# Side-chain swaps in a minibinder against a response regulator

The target is a response regulator.

Target sequence: MELQHKTILVADDDVAIVESISSILNYAGYEVMHVYDGTSVMESVKAQPDLVILDIAMAGHNGLTVCKQLKRQSSTQKIPVIIISAGHNVRQSAFDAGANDFLAKPFDMDVLQARISALLV

Starting binder: MDLKKLTKKIREEVIKESKKEIKALFKKMRKIQEKAREKGLVMLDPEADKEYRKHFRKVLSLSFIIAAALNL

Structure prediction before any mutation:
Amino acid sequence: MELQHKTILVADDDVAIVESISSILNYAGYEVMHVYDGTSVMESVKAQPDLVILDIAMAGHNGLTVCKQLKRQSSTQKIPVIIISAGHNVRQSAFDAGANDFLAKPFDMDVLQARISALLV
Amino acid sequence: MDLKKLTKKIREEVIKESKKEIKALFKKMRKIQEKAREKGLVMLDPEADKEYRKHFRKVLSLSFIIAAALNL
């Protein structure tokens, strides 16, 4: 029986961070795909994840570009995107890129899970 | 002694201590970000980023412990 059968794509170039976030979300009942660069995001979204989590500082600060690409393509533009960043004053840039939500680091995993749940209604 | 109540109390204490440590780590991470902001940087430089990621990995390890304790 699958109570939360939703697939989350997690993208960050830090392998340990991606693996940890993925494990916590798996424990919460999500299926998780994880990738480490922007090219891999564009390939992985062909599997139509229900939500994408992007770190801005992925592979040379390309998370905003990846978000714009996702929102320009009809096949992926409806997939919710949460942008995560440790950067200063990048919230507006995330929404300008088409993100559905922005989460400033540092954050509690409870907050991330709540934002995911809110976008997957 | 009720073993269920003792186990619940232990789980609650683990969660409490893990959250306390996360808050301390968050403070260190915000300090790194503040120093970058004082230099006029939007993003962390590579060396600050290394230190930041070490703390964040600990935060995530503690977050997993909390998640596990909540499901026991």
């Amino acid at each position: 029986m699958e109570l939360q059968h939703k697939t989350i794509l997690v993208a960050d170039d830090d392998v340990a961070i991606v693996e940890s976030i993925s494990s916590i979300l798996n424990y919460a009942g999500y299926e998780v795909m994880h990738v480490y660069d922007g090219t891999s995001v564009m390939e992985s979204v062909k599997a139509q994840p229900d939500l994408v989590i992007l770190d801005i500082a992925m592979a040379g600060h390309n998370g905003l570009t990846v978000c714009k690409q996702l929102k320009r393509q009809s096949s992926t533009q409806k997939i919710p995107v949460i942008i995560i960043s440790a950067g200063h004053n990048v919230r507006q840039s995330a929404f300008d890129a088409g993100a559905n939500d922005f989460l400033a680091k540092p954050f509690d995993m409870d907050v991330l899970q709540a934002r995911i749940s809110a976008l997957l209604v | 002694m009720d073993l269920k109540k003792l186990t619940k109390k232990i789980r609650e204490e683990v969660i409490k201590e893990s959250k306390k440590e996360i808050k301390a780590l968050f403070k260190k991470m915000r300090k790194i970000q503040e120093k970058a902001r004082e230099k006029g940087l939007v993003m962390l430089d590579p060396e600050a980023d290394k230190e930041y990621r070490k703390h964040f990995r600990k935060v995530l390890s503690l977050s997993f412990i909390i998640a596990a304790a909540l499901n026991l």

All structures and binding outcomes here are computed predictions, with no laboratory measurements behind them.

## 1. F56M

Q: Binder Phe56, on helix 2, rests against target Ile17, Lys105 and Phe107. How would you characterise the outcome of F56M?

A: Predicted binding is greatly impaired, so the starting design remains the parent, the best so far. No reliable binding arrangement emerges. Flexible methionine probably cannot replace the ring's broad surface.

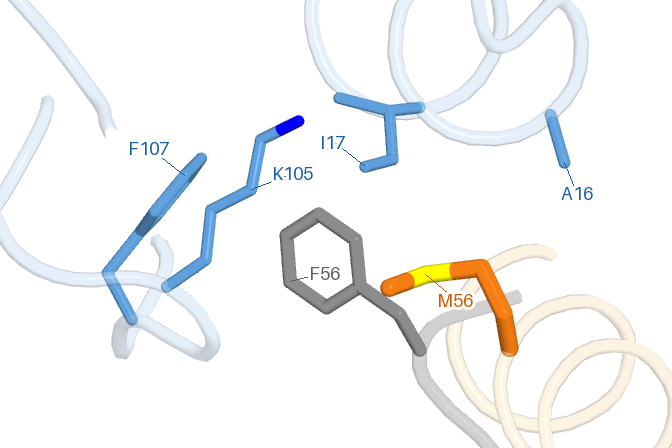
F56M near target Ile17, Lys105 and Phe107, with the old side chain gray, the new one orange and target residues blue. Each close-up shows one of several predicted models, with close polar atoms joined by dashes; the text goes by what most predictions agree on, which may be fewer bonds.

## 2. M43K

Q: Met43, in the binder's loop, lies against target Gly87. Would I regret ordering M43K?

A: Probably; predicted binding gets far worse, and the parent stays. The candidate cannot be placed with confidence, perhaps because lysine brings a charge into a sheltered spot.

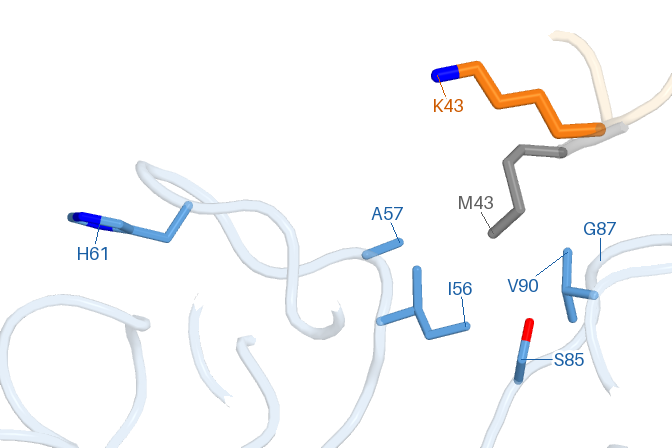
M43K near target Ile56, Gly87 and Val90.

## 3. V42S

Q: Binder loop residue Val42 shares a backbone-to-backbone hydrogen bond with target His88. Is binding better with V42S?

A: No, it is predicted to be worse, and the swap is dropped. The bound arrangement becomes uncertain. Serine has the same backbone groups, but its small side chain may leave the loop too mobile.

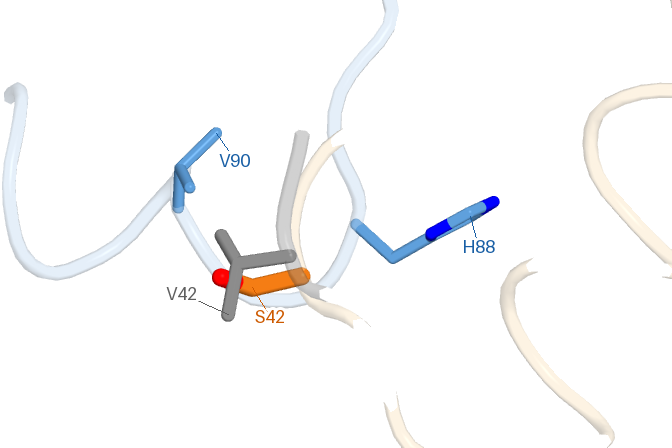
V42S beside target His88 and Val90.

## 4. A68I

Q: Binder Ala68, late in helix 2, only grazes target Tyr27. Which way does A68I shift affinity?

A: Upward; predicted affinity rises, and this candidate becomes the parent. Ile68 also makes only light contact, but binder Phe64 now meets target Tyr27. The larger side chain may help organise this hydrophobic patch.

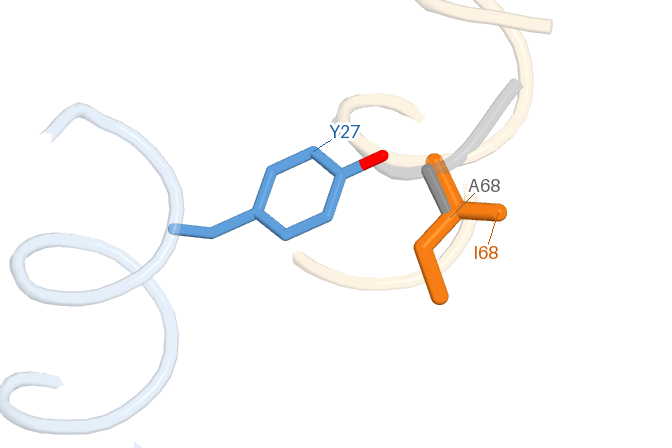
A68I beside target Tyr27.

## 5. F56W

Q: Binder Phe56 sits among target Ile17, Lys105 and Phe107. Does F56W retain, exceed or fall short of the parent's binding?

A: It is predicted to exceed it, and is carried forward. Trp56 keeps those partners and adds target Pro106, although binder Arg53 stops packing against target Asp14 and Ile17. The larger ring probably fills the site more completely.

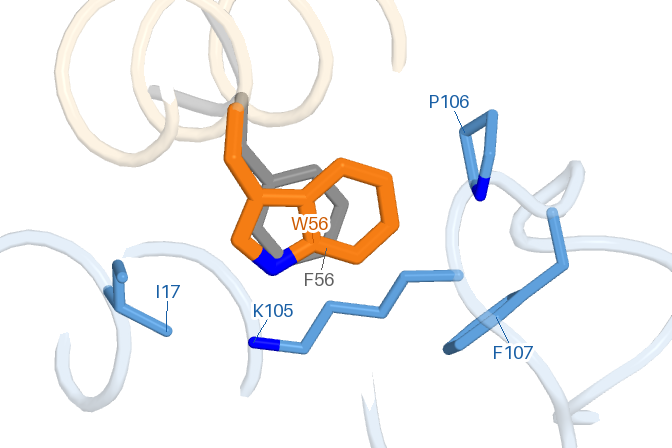
F56W among target Ile17, Lys105, Pro106 and Phe107.

## 6. M29S, W56L and A67L

Q: Binder Met29 touches target Pro106, binder Trp56 contacts target Ile17 and Lys105 through Phe107, and binder Ala67 skims target Tyr27. What is the outcome of M29S, W56L and A67L together?

A: Modelled binding is severely impaired, and the parent stands. No dependable complex emerges. Losing the ring is a plausible cause, given F56M, but no swap is isolated.

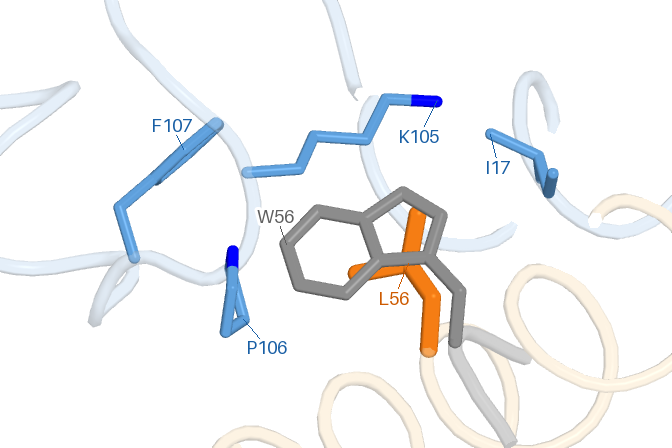
W56L, laid onto the parent's pose, near target Ile17, Lys105, Pro106 and Phe107.

## 7. L70R

Q: Binder Leu70, near the end of helix 2, has no lasting target contact. Is L70R an order I'd regret?

A: Not really; predicted binding is about the same, and the parent stays. Arg70 forms a salt bridge with target Asp110, while binder Phe26 loses target Asp108. These changes may offset each other.

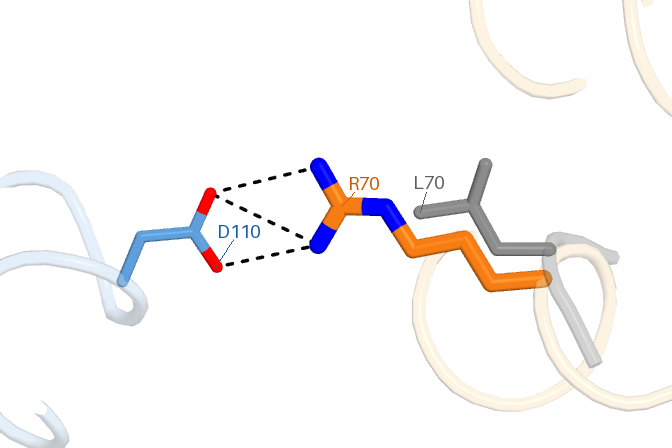
L70R beside target Asp110.

## 8. F64M

Q: Binder Phe64, on helix 2, covers target Ser23, Ile24 and Tyr27. Does F64M bind better?

A: No, about the same by prediction, so Phe64 stays. Met64 keeps target Ile24 and Tyr27 but loses Ser23, suggesting that nonpolar bulk suffices here without a ring.

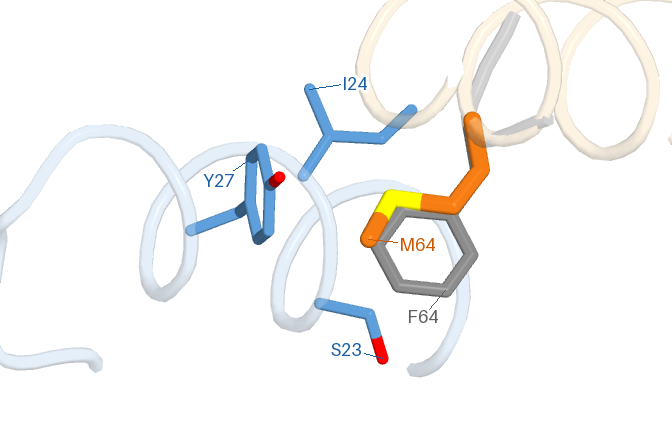
F64M against target Ser23, Ile24 and Tyr27.

## 9. L41T, Y52I and W56Y

Q: Binder Leu41 brushes target His88. Binder Tyr52 contacts target Ala86 and Lys105, hydrogen-bonding to the latter's backbone, and binder Trp56 spans target Ile17 and Lys105 through Phe107. Where do L41T, Y52I and W56Y move affinity?

A: Sharply downward in the prediction; none is kept. The binder finds no convincing placement. Shrinking two neighbouring aromatic residues may hollow out the interface, though individual effects are unknown.

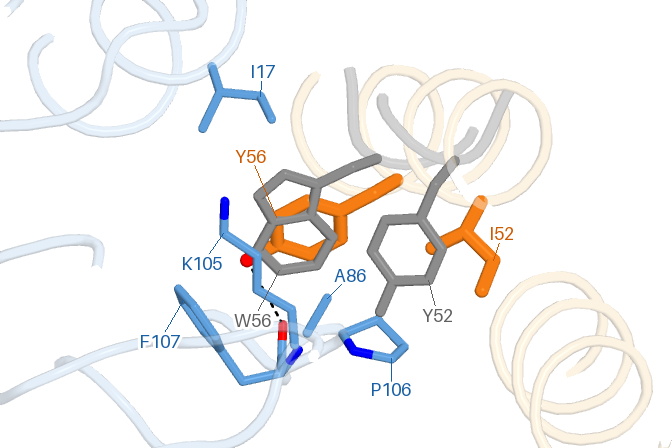
W56Y and Y52I near target Ile17, Ala86, Lys105 and Phe107.

## 10. F26Y, M43V and F64S

Q: Binder Phe26 lies along target Pro106 through Asp108, binder Met43 on target Gly87, and binder Phe64 on target Ser23, Ile24 and Tyr27. Does a candidate with F26Y, M43V and F64S match, exceed or trail the parent?

A: Its predicted binding falls short, so it is set aside. Tyr26 hydrogen-bonds to target Asp108 and the backbone of Phe107 and Asp108. However, Val43 loses steady contact, Ser64 hardly reaches the target, and binder Ser63 leaves target Met109. Lost packing may outweigh the new bonds.

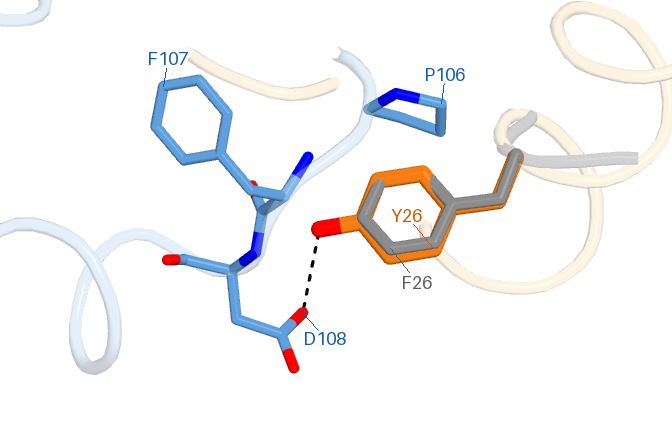
F26Y beside target Pro106, Phe107 and Asp108.

## 11. R30L

Q: Binder Arg30, on helix 1, leans on target Pro106. How does R30L affect binding?

A: Predicted binding is essentially unchanged, and Arg30 stays. Leucine touches the same proline, so this contact probably depends on side-chain carbons more than charge.

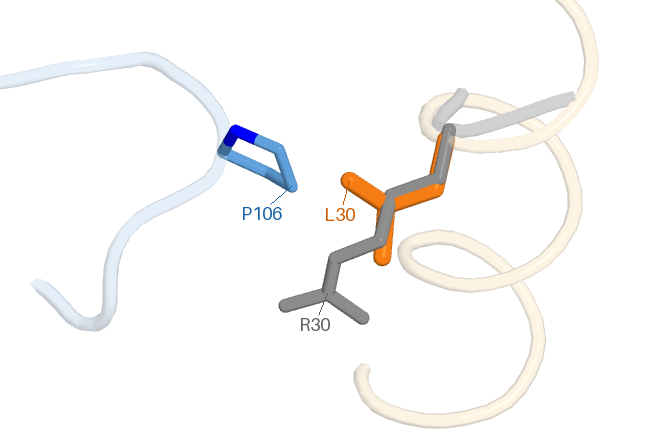
R30L beside target Pro106.

## 12. V42M

Q: Binder Val42 pairs its backbone with that of target His88. Would ordering V42M be cause for regret?

A: Not really; computed binding holds level, and the parent stays. Met42 keeps the hydrogen bond and adds contact with target Asn89, which apparently contributes little.

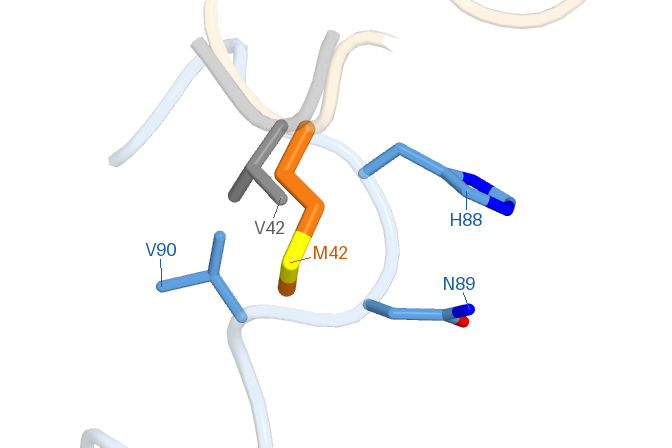
V42M near target His88, Asn89 and Val90.

## 13. I10E, Y52F and L70R

Q: Binder Ile10, on helix 1, and Leu70 lack steady target contacts. Binder Tyr52 touches target Ala86 and Lys105 and hydrogen-bonds to the Lys105 backbone. Is binding better with I10E, Y52F and L70R?

A: Yes, it is predicted to be better, and all three enter the parent. Glu10 makes no steady contact, and Phe52 keeps the packing without the hydrogen bond. Arg70 pairs with target Asp110, while binder Phe26 loses target Asp108. Since L70R alone is neutral, the gain probably involves another swap or the combination; the contacts do not explain it.

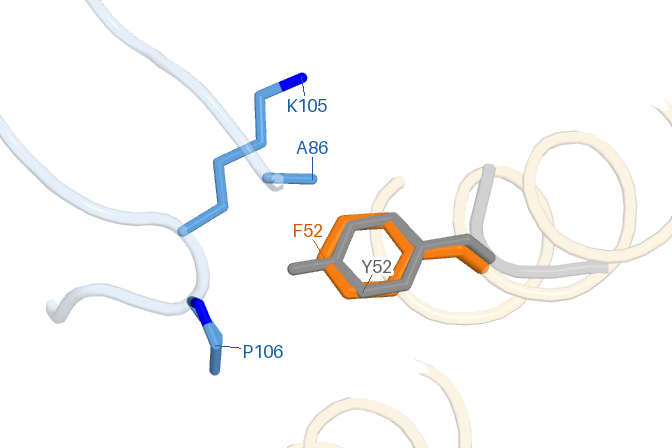
Y52F near target Ala86, Lys105 and Pro106.

## 14. M43F, F52V and S63P

Q: Binder Met43 meets target Gly87, binder Phe52 meets target Ala86 and Lys105, and binder Ser63 meets target Met109. In which direction do M43F, F52V and S63P shift affinity?

A: Downward; predicted affinity drops steeply, and the parent stays. Phe43 adds target Ala86, Val52 shifts to target Pro106, and Pro63 loses contact. Binder Trp56 gains a hydrogen bond to the target's Phe107 backbone, but binder Gln33 loses its bond to target Ala86, and binder Arg53 its links to target Asp13 and Ala57. Proline may distort helix 2 and valine may leave a gap, but neither is tested alone.

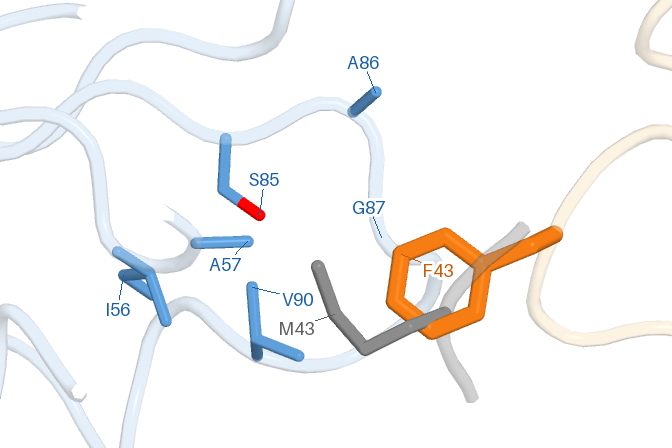
M43F near target Ala57, Ala86 and Gly87.

## 15. V42T

Q: Binder Val42 holds target His88 backbone to backbone. Does V42T retain, exceed or fall short of the parent's binding?

A: It is expected to retain it, and Val42 stays. The hydrogen bond persists. With threonine and methionine tolerated but serine unfavourable, some bulk may matter more here than polarity.

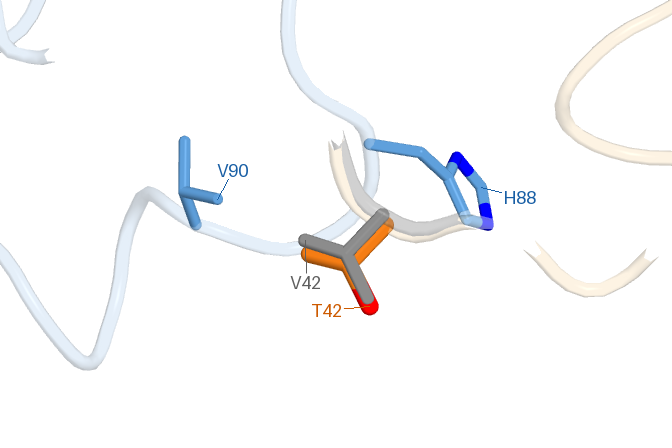
V42T beside target His88 and Val90.

## 16. R37K, A67Q and N71R

Q: Binder Arg37 rests on target His88, while binder Ala67 grazes target Tyr27 and binder Asn71 lies against it. How would you characterise R37K, A67Q and N71R together?

A: Modelled binding is about unchanged, so none is adopted. Lys37 and Arg71 keep the old partners. Gln67 contacts target Ile24 and Tyr27 and hydrogen-bonds to the Ile24 backbone, perhaps merely replacing bonds to water.

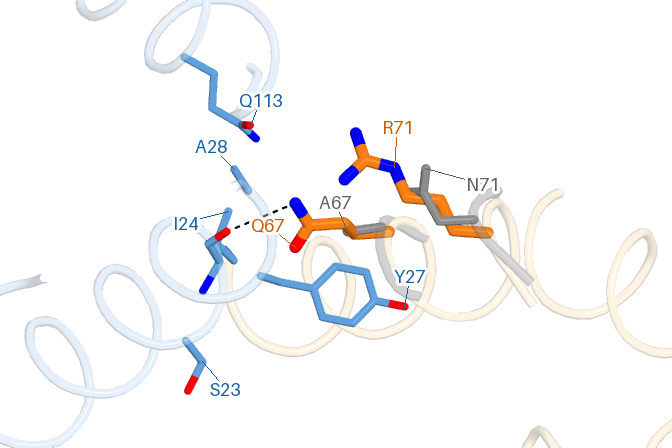
A67Q and N71R near target Ile24 and Tyr27.

## 17. R70E

Q: Binder Arg70 forms a salt bridge with target Asp110. Would I be sorry to order R70E?

A: Not really; predicted binding is much the same, and Arg70 stays. The bridge disappears, while binder Phe26 regains target Asp108. As with L70R, the trade seems roughly even.

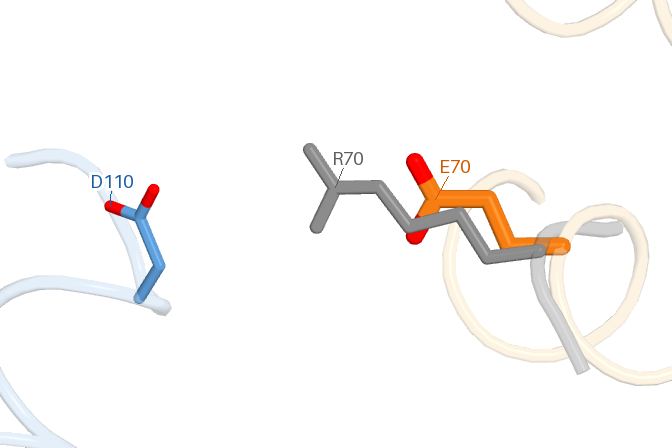
R70E beside target Asp110.

## 18. R30Q, L44A and R57W

Q: Binder Arg30 touches target Pro106, and binder Leu44 brushes target Ala86. Binder Arg57 contacts target Ala16 and forms a salt bridge with Asp14. Do R30Q, L44A and R57W improve binding?

A: No, predicted binding is far worse, and the parent stands. Gln30 keeps its contact, Ala44 has no steady one, and Trp57 lies on target Ala16 and Ile17 without the bridge. Binder Arg37, Val42 and Met43 lose their hold on target Gly87 and His88. Lost charge pairing and a loosened loop may both contribute.

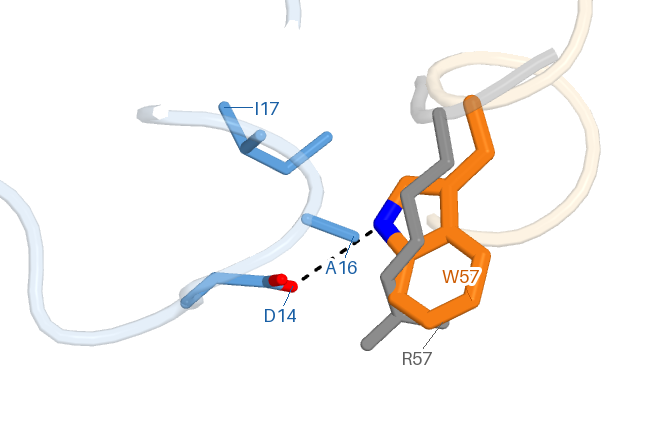
R57W near target Asp14, Ala16 and Ile17.

## What this target wants from a binder

Candidate 13 is best overall. It carries I10E, Y52F, F56W, A68I and L70R, and is predicted to bind far better than the start.

Final binder: MDLKKLTKKEREEVIKESKKEIKALFKKMRKIQEKAREKGLVMLDPEADKEFRKHWRKVLSLSFIIAIARNL

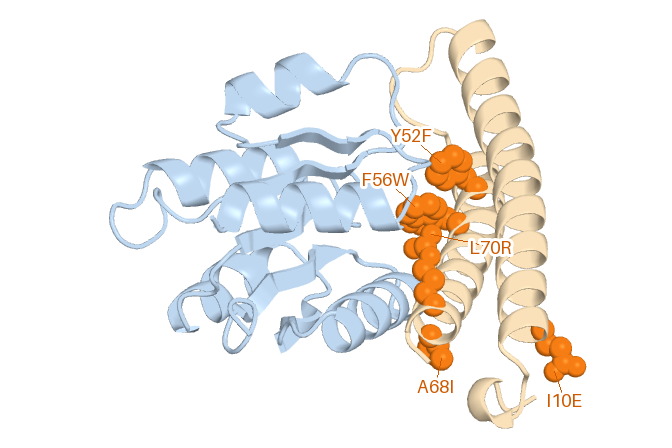
The final complex, with the target pale blue, the binder pale orange and side chains that differ from the start as orange spheres.

The predictions favor a large aromatic at binder position 56, with tryptophan the best tried, against target Ile17 and Lys105 through Phe107. They also favor isoleucine over alanine at 68 and accept phenylalanine or methionine at 64, both near target Tyr27. An aromatic at 52 appears useful, though that evidence comes from combined swaps.

In the binder's loop, the predictions favor methionine at 43 and something larger than serine at 42. The best design also keeps binder Arg53 and Arg57 facing the target's acidic Asp13 and Asp14 patch, binder Phe26 and Met29 on target Pro106, binder Gln33 bonded to the target backbone, and binder Leu60 against target Ile17, Ile21 and Met109. None of these six is tested alone.

The swaps to avoid are methionine at 56, lysine at 43, serine at 42, and combinations that strip away aromatic packing or pull the loop off the target. An added contact, such as the salt bridge from 70, does not by itself promise better predicted binding.